The target is a RidA family protein from Actinomycetota.

Target sequence: MRPAHEPIVPAGRESEYAEWHLAPAVRVGDTVYCSGVLGTRPDGSVPADLSEEVAQAFENLAEVLAAAGLELAHVVDLLTFHRDLATEVPAFMQGRDRYLAAPWPAWTAIGAAQLGGGLPGVRLEIKATAQAPSTPAAPHERNDR

Starting minibinder sequence: GEVDDVERERTVELSRSGDVSEATVTERIRVNGKVAELEVTTTIDDEERIIKAKGKRKYPKEKLTPAEERAYRKGYYEIAREAYLLARAMAA

Predicted complex (target, then binder):
């Protein structure tokens, strides 16, 4: 019996899948579940500027979603992890609003003592779930009433 | 706003070999006279049930405005989405 999910492995992430046994994302039908995404640059460095780290995290998420045929607009649920929640959330919200738009996804933000496996300088990790736009709406969700 | 001219030349290459379906979408996109070359290849392996993607982007050397950068980025995500949809259709 085959499993229901399909791993999505963007270029350059093959060792992550083969050696760490984590998929950058998995597709189950019309739903995509992403692994946590950091704001690291392609060379693995973390931007010193928090707003740049936030932007880089959304760019990295967009690239994973694009490999699954999706865009950031398809994100329905965000779970975000912050090293210093109280002081960093305003900058996160500003960066988020450059990348997302209404209708807004569900969102939970949590403070975390260590992120990115302890990589120095990491302040943000994003766990997203996305839904493909071609999924038929349930009949009671029709906009005919 | 500051993006007045967008011209696109898109080509698609499809192939299937055994249980592997592959779509490559290549686009030359001109934004305000400046050309980027974008390419995404999506591979779907029916046997392993793995979706792989590879992207290449060659941006113009001229200084870009933020609006121009966004237009090129949007173009890249559009061809990435198309490459996935084409490979998926071929694998179905």
């Amino acid at each position: 019996m085959r499993p229901a999910h399909e791993p999505i492995v963007p270029a350059g992430r093959e060792s992550e899948y083969a050696e760490w046994h984590l998929a950058p994302a998995v597709r189950v039908g019309d739903t995509v579940y992403c692994s946590g995404v950091l704001g690291t640059r392609p060379d693995g460095s973390v931007p010193a500027d928090l707003s740049e780290e936030v932007a880089q995290a959304f760019e990295n998420l967009a690239e994973v979603l694009a490999a699954a045929g999706l865009e950031l607009a398809h994100v329905v649920d965000l779970l975000t992890f912050h090293r210093d929640l109280a002081t960093e959330v305003p900058a996160f919200m500003q960066g988020r609003d450059r990348y997302l738009a209404a209708p807004w996804p569900a969102w939970t933000a949590i403070g975390a003592a260590q992120l990115g496996g302890g990589l120095p300088g990491v302040r943000l990790e994003i766990k997203a779930t996305a839904q493909a736009p071609s999924t038929p709406a349930a009949p009671h969700e029709r906009n005919d009433r | 706003g500051e993006v007045d001219d967008v011209e696109r030349e898109r080509t698609v290459e499809l192939s299937r070999s055994g249980d592997v379906s592959e779509a490559t979408v290549t686009e030359r996109i001109r934004v305000n006279g400046k050309v980027a070359e974008l390419e995404v290849t999506t591979t779907i392996d029916d046997e392993e049930r793995i979706i792989k993607a590879k992207g290449k982007r060659k941006y113009p050397k001229e200084k870009l405005t933020p609006a121009e950068e966004r237009a090129y980025r949007k173009g890249y995500y559009e061809i990435a989405r198309e490459a996935y949809l084409l490979a998926r259709a071929m694998a179905a």

Every structure and binding outcome here is a computed prediction, not a measurement.

What happens on changing binder arginine 81 to lysine? From the binder's helix, Arg81 rests against target Gly69 and hydrogen-bonds to its backbone.

Result: The modelled interaction is about as strong, and the starting design remains the running best. Lys81 still touches Gly69, and a salt bridge to target Glu71 may offset the lost hydrogen bond.

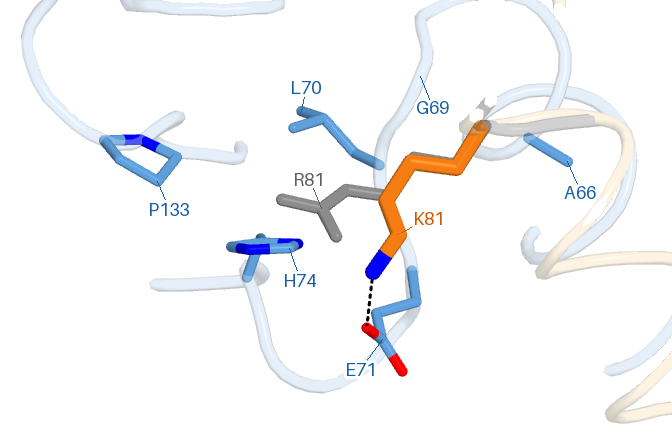
Arginine 81 (gray) to lysine (orange), with target residues including Gly69 and Glu71 in blue. In every panel, a dashed line is a polar contact in that particular model; the text counts only contacts that most of the models share.

How does binder tyrosine 84 to lysine fare? This helix residue hydrogen-bonds to target Arg27 and lies against Ala68 and Gly69.

Result: The mutant is predicted to bind far more weakly, with no reliable placement on the target. Losing the ring and bringing positive charge near Arg27 could both contribute.

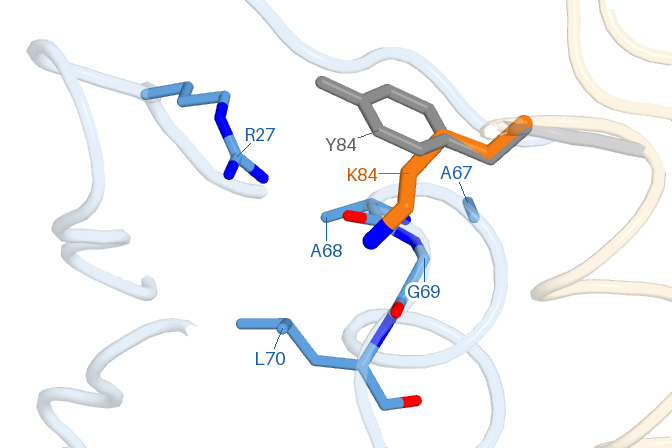
Tyrosine 84 to lysine, overlaid on the earlier pose, near target Arg27, Ala68 and Gly69.

What about binder arginine 57 to tyrosine? Arg57, on the fourth strand, forms a salt bridge with target Glu63.

Result: The modelled interaction gets much weaker, and the binder's position becomes uncertain. The charge pair probably matters, and tyrosine cannot supply it.

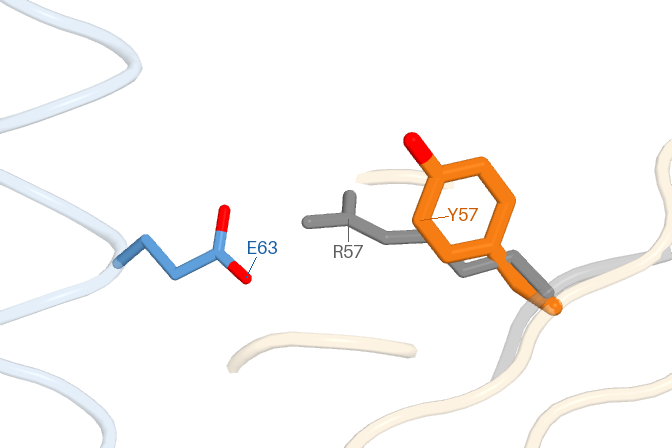
Arginine 57 to tyrosine, overlaid on the earlier pose, beside target Glu63.

What follows from changing binder arginine 81 to leucine, given the arginine's hydrogen bond to target Gly69?

Result: Predicted binding holds about level, and the edit is not kept. Leu81 still touches Gly69, so that hydrogen bond seems dispensable. Binder Arg73 also loses its salt bridge to target Glu59, at no apparent net cost.

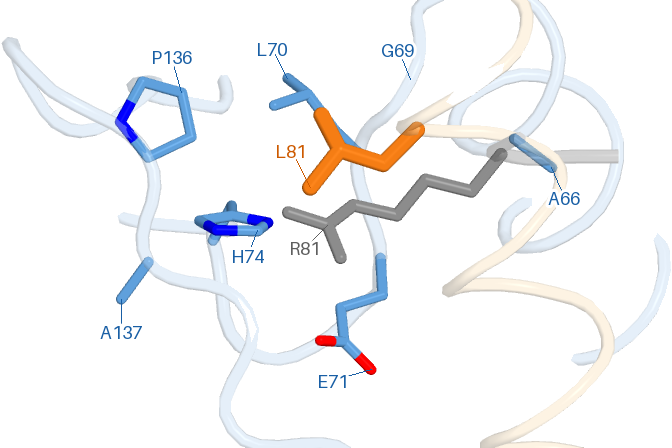
Arginine 81 to leucine, near target Ala66, Gly69 and Glu71.

How do binder isoleucine 51 to leucine and arginine 73 to tyrosine act together? Ile51, on the fourth strand, touches target Glu6 and Ile8 and pairs its backbone with Pro7 and Val9. Binder Arg73 reaches from the helix to target Glu59.

Result: Far weaker binding is predicted, without a trustworthy pose. Altered strand packing or the new ring might be responsible, but the edits cannot be separated.

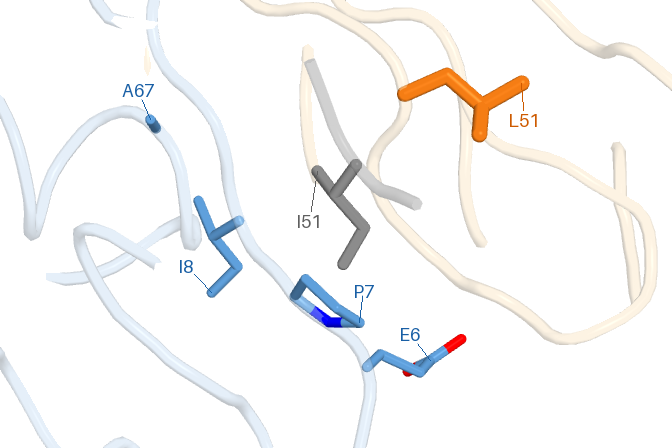
Isoleucine 51 to leucine, overlaid on the earlier pose, near target Glu6, Pro7 and Ile8.

What of binder arginine 49 to lysine with isoleucine 51 to proline? Arg49 touches target Glu6 and the similarly charged Arg2, while binder Ile51 pairs with the target's strand.

Result: The modelled interaction weakens greatly, and no dependable arrangement emerges. Proline lacks the backbone hydrogen used in strand pairing, making it a plausible cause, though neither edit is tested alone.

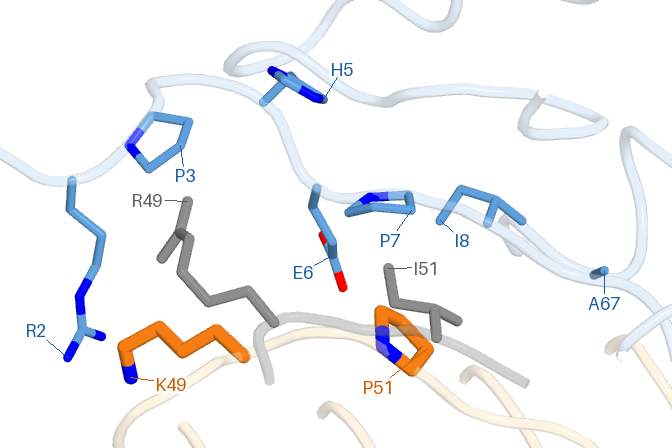
Isoleucine 51 to proline and arginine 49 to lysine, near target Arg2, Glu6 and Pro7.

Where do binder isoleucine 51 to valine and arginine 57 to glutamate lead? The old side chains meet target Glu6 and Ile8, and target Glu63, respectively.

Result: This mutant is predicted to bind much more weakly, and its pose is unresolved. Repulsion from Glu63 would fit the earlier setback on replacing Arg57, but valine may contribute too.

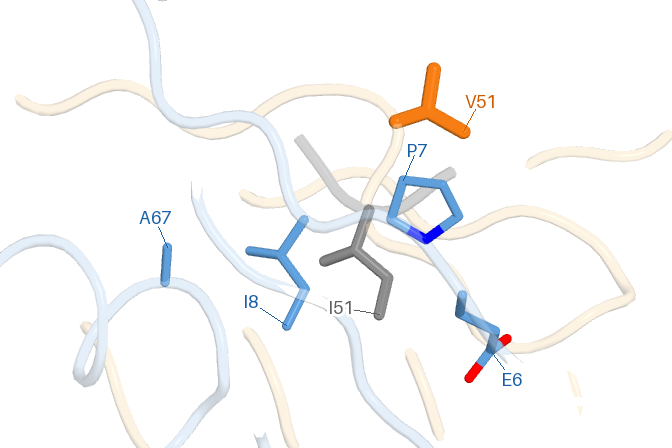
Isoleucine 51 to valine, overlaid on the earlier pose, near target Glu6 and Ile8.

What does binder lysine 52 to isoleucine do? This strand residue only grazes target Val9.

Result: The modelled interaction gets stronger, and this mutant becomes the running best. Ile52 also just grazes Val9, so its own contacts do not explain the gain. Binder Tyr77 adds contacts with target Glu59 and Glu63, and binder Arg81 with target Ala66. Isoleucine's preference for strands may steady the fold.

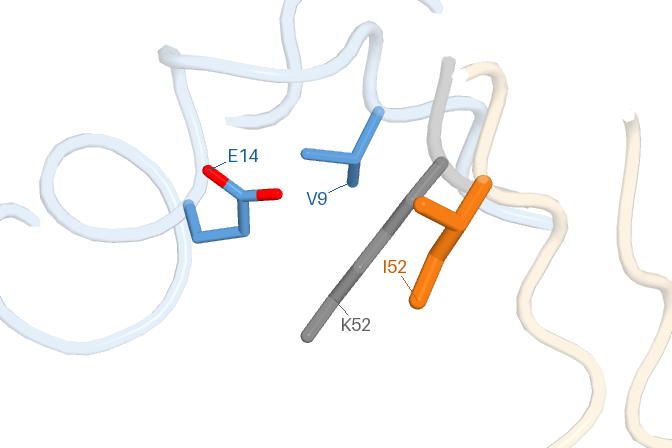
Lysine 52 to isoleucine, near target Val9 and Glu14.

How about binder arginine 49 to asparagine? Early in the fourth strand, Arg49 leans on target Glu6, close to the positive Arg2.

Result: Predicted binding is weaker. Asn49 touches Arg2 and Glu6 and hydrogen-bonds to the backbone of target His5, while binder Arg81 loses contact with target Ala66. These contacts give no clear explanation.

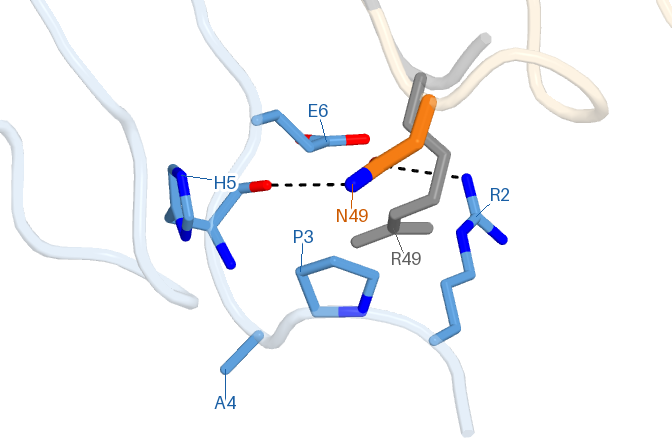
Arginine 49 to asparagine, near target Arg2, His5 and Glu6.

What comes of binder tyrosine 77 to alanine? Tyr77 lies along the target's helix, hydrogen-bonding to Glu59 and covering Ala62, Glu63 and Ala66.

Result: The modelled interaction gets weaker. Ala77 scarcely reaches Ala66, and the lost coverage probably outweighs a new contact between binder Ile50 and target Pro7.

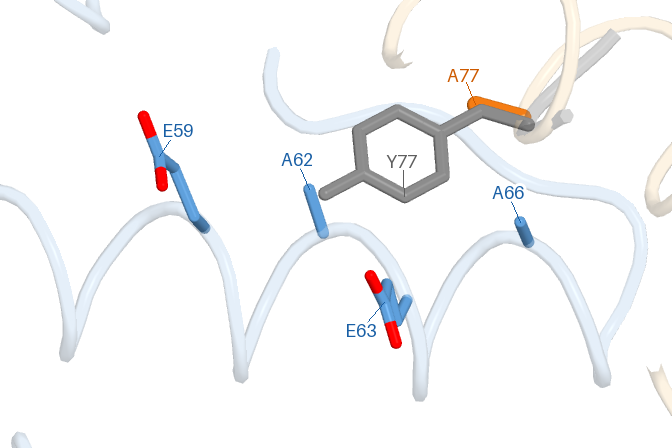
Tyrosine 77 to alanine, facing target Glu59, Ala62, Glu63 and Ala66.

And binder arginine 49 to tyrosine, where the arginine sits against target Glu6 and near Arg2?

Result: The mutant is predicted to bind far more weakly. Tyr49 touches target Arg2 and Pro3, and binder Asp46 gains a salt bridge to Arg2. The ring may suit this loop poorly, but the contacts do not account for so large a drop.

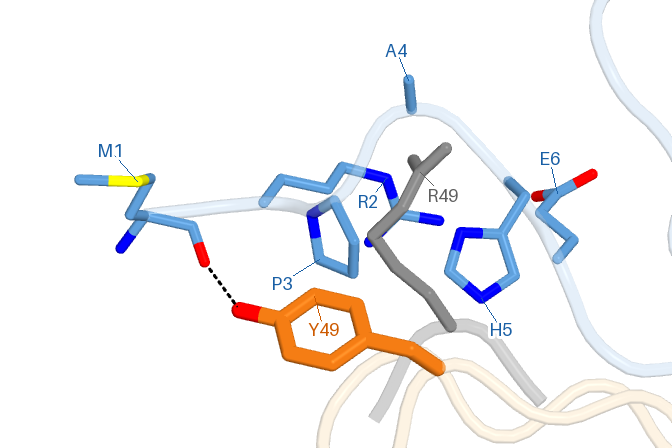
Arginine 49 to tyrosine, near target Arg2, Pro3 and Glu6.

What happens with binder isoleucine 51 to alanine? The isoleucine side chain meets target Glu6 and Ile8, beside the paired backbones.

Result: Tighter binding is predicted, and Ala51 joins Ile52 in the running best. The backbone bonds to target Pro7 and Val9 survive. Binder Ile50 and Ala53 now touch target Pro7 and Pro10, respectively, and binder Tyr84 hydrogen-bonds to target Glu6, which binder Arg49 releases. A smaller side chain may let its neighbours settle closer.

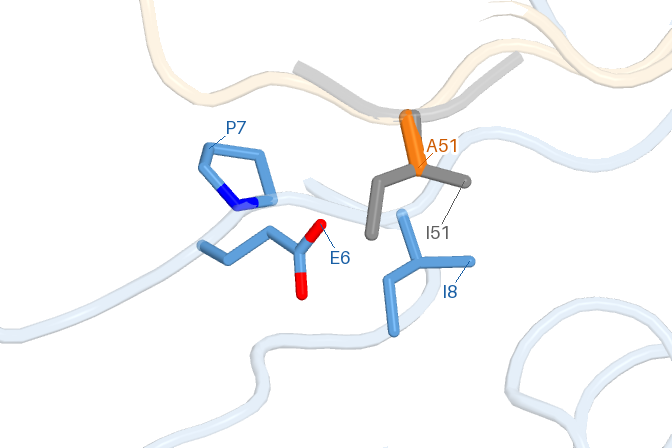
Isoleucine 51 to alanine, beside target Glu6, Pro7 and Ile8.

How does binder isoleucine 44 to tyrosine combine with arginine 49 to asparagine? Ile44, on the third strand, only brushes target Glu6. Binder Arg49 now touches target Arg2 and hydrogen-bonds to the backbone of Pro3.

Result: The modelled interaction gets stronger, and both edits enter the running best. Both new residues hydrogen-bond to target Arg2 and touch Glu6, and Asn49 also bonds to the backbones of target Pro3 and His5. This network plausibly suits Arg2 better than a neighbouring positive charge. Asparagine alone hurt earlier, so its value may depend on Tyr44, Ala51 or both.

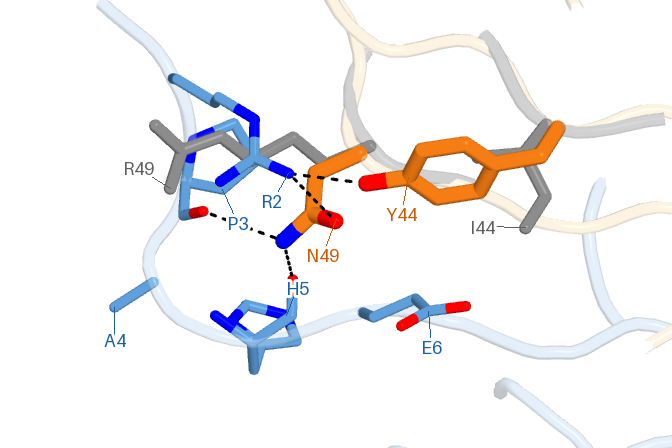
Arginine 49 to asparagine and isoleucine 44 to tyrosine, near target Arg2, Pro3, His5 and Glu6.

What about binder glutamate 48 to threonine with alanine 71 to valine? Glu48, in a loop, skims target Pro3, while Ala71, in the binder's helix, has no consistent target contact.

Result: Predicted binding weakens. Neither new residue engages the target further, and binder Asn49 no longer packs against Pro3. The effect may be indirect and cannot be assigned to either edit.

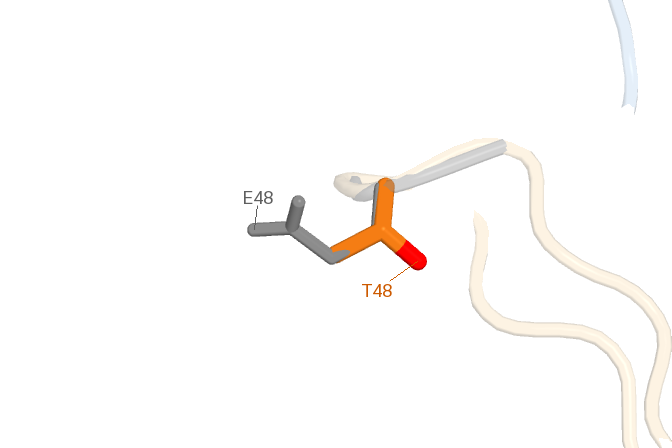
Glutamate 48 to threonine, with no target residue near enough to draw.

How does the complex respond to binder isoleucine 50 to leucine? This strand residue rests on target Pro7 and Tyr17.

Result: The modelled interaction is essentially unchanged, and Ile50 stays. Leucine reaches the same partners, suggesting that either hydrophobic shape serves.

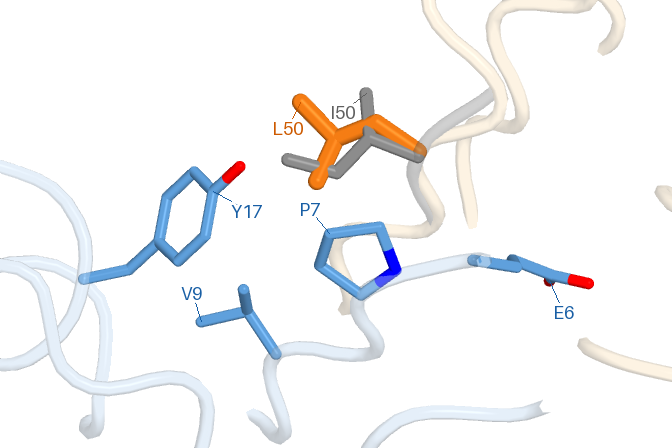
Isoleucine 50 to leucine, near target Pro7 and Tyr17.

What is the effect of binder arginine 88 to glutamate? Late in the helix, Arg88 forms a salt bridge with target Glu6 but also lies near target Arg2 and Arg27.

Result: The mutant is predicted to bind more weakly. Glu88 puts a negative charge beside Glu6, probably turning attraction into repulsion, and pairs with neither arginine.

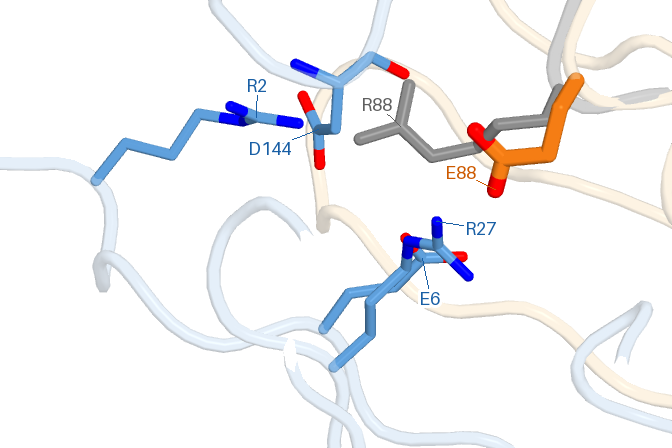
Arginine 88 to glutamate, near target Arg2, Glu6 and Arg27.

How does binder tyrosine 84 to isoleucine turn out? Tyr84 now hydrogen-bonds to target Glu6 and Arg27 and touches Ile8, Ala67, Ala68 and Gly69.

Result: The modelled interaction gets much weaker. Ile84 retains only the Ala68 contact, and contacts along the binder's fourth strand shift. Together with the lysine mutant, this suggests that the site needs tyrosine's broad ring, its hydroxyl or both.

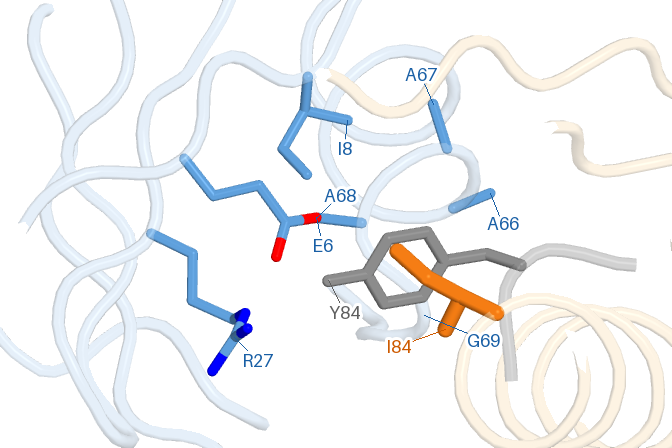
Tyrosine 84 to isoleucine, near target Glu6, Ile8, Arg27 and Ala68.

What do binder isoleucine 52 to leucine and tyrosine 77 to arginine do together? Ile52 now lies against target Val9, while binder Tyr77 hydrogen-bonds to target Glu59 and covers Ala62, Glu63 and Ala66.

Result: Predicted binding hardly moves, and neither edit is kept. Leu52 still meets Val9, and Arg77 covers the same helix patch while forming a salt bridge with Glu59. A long polar side chain apparently can stand in where alanine could not.

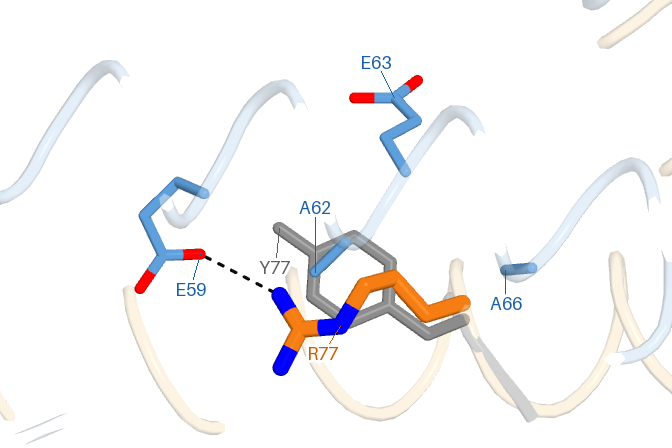
Tyrosine 77 to arginine, facing target Glu59, Ala62, Glu63 and Ala66.

What about binder leucine 85 to histidine, at a helix position touching target Gly69?

Result: The modelled interaction stays about the same, and the running best keeps Leu85. His85 holds the contact and hydrogen-bonds to the Gly69 backbone, perhaps only repaying the cost of displacing water.

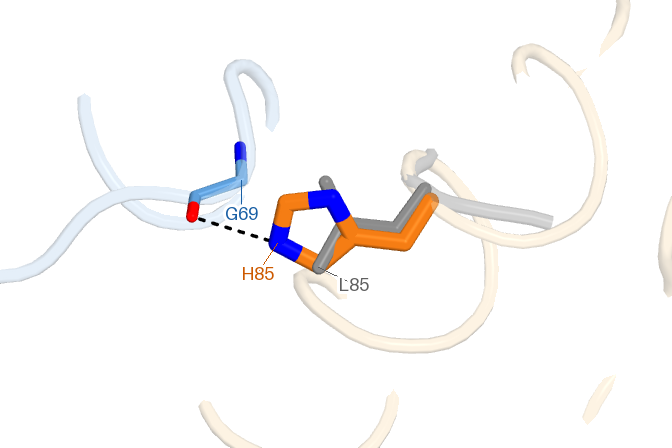
Leucine 85 to histidine, beside target Gly69.

The best design overall carries isoleucine 44 to tyrosine, arginine 49 to asparagine, isoleucine 51 to alanine and lysine 52 to isoleucine. It is predicted to bind far more tightly than the start, with a confidently modelled interface.

Final sequence: GEVDDVERERTVELSRSGDVSEATVTERIRVNGKVAELEVTTTYDDEENIAIAKGKRKYPKEKLTPAEERAYRKGYYEIAREAYLLARAMAA

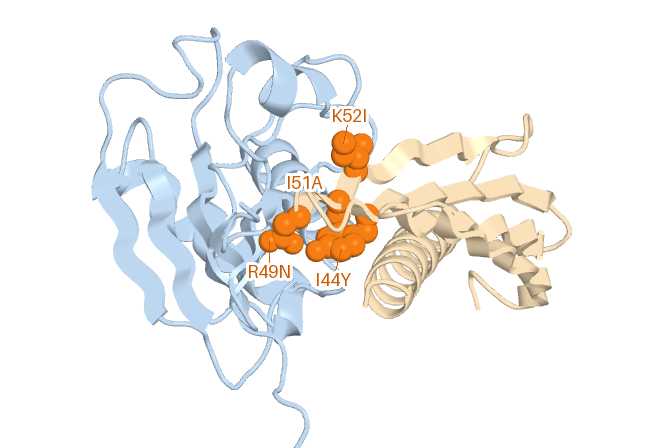
The final complex, with the target pale blue, the binder pale orange and side chains that differ from the start as orange spheres.

What, then, does this target want from a binder? The predictions favor a strand whose backbone pairs with target Pro7, Val9 and Ala11, with a small alanine at binder position 51 between hydrophobic residues at 50 and 52. Beside it, they favor binder Tyr44 and Asn49 together, offering neutral hydrogen-bonding groups to the target's Arg2 loop.

On the binder's helix, they favor tyrosine at 84 and a long side chain at 77 that covers the target's helix and bonds to Glu59. Arginines at binder positions 57 and 88 complement target Glu63 and Glu6, while binder positions 81 and 85 tolerate the alternatives tried. The predictions argue against replacing Tyr84 or Arg57, trimming 77 to alanine, reversing the charge at 88 or placing tyrosine at 49, and, less certainly, against proline in the pairing strand.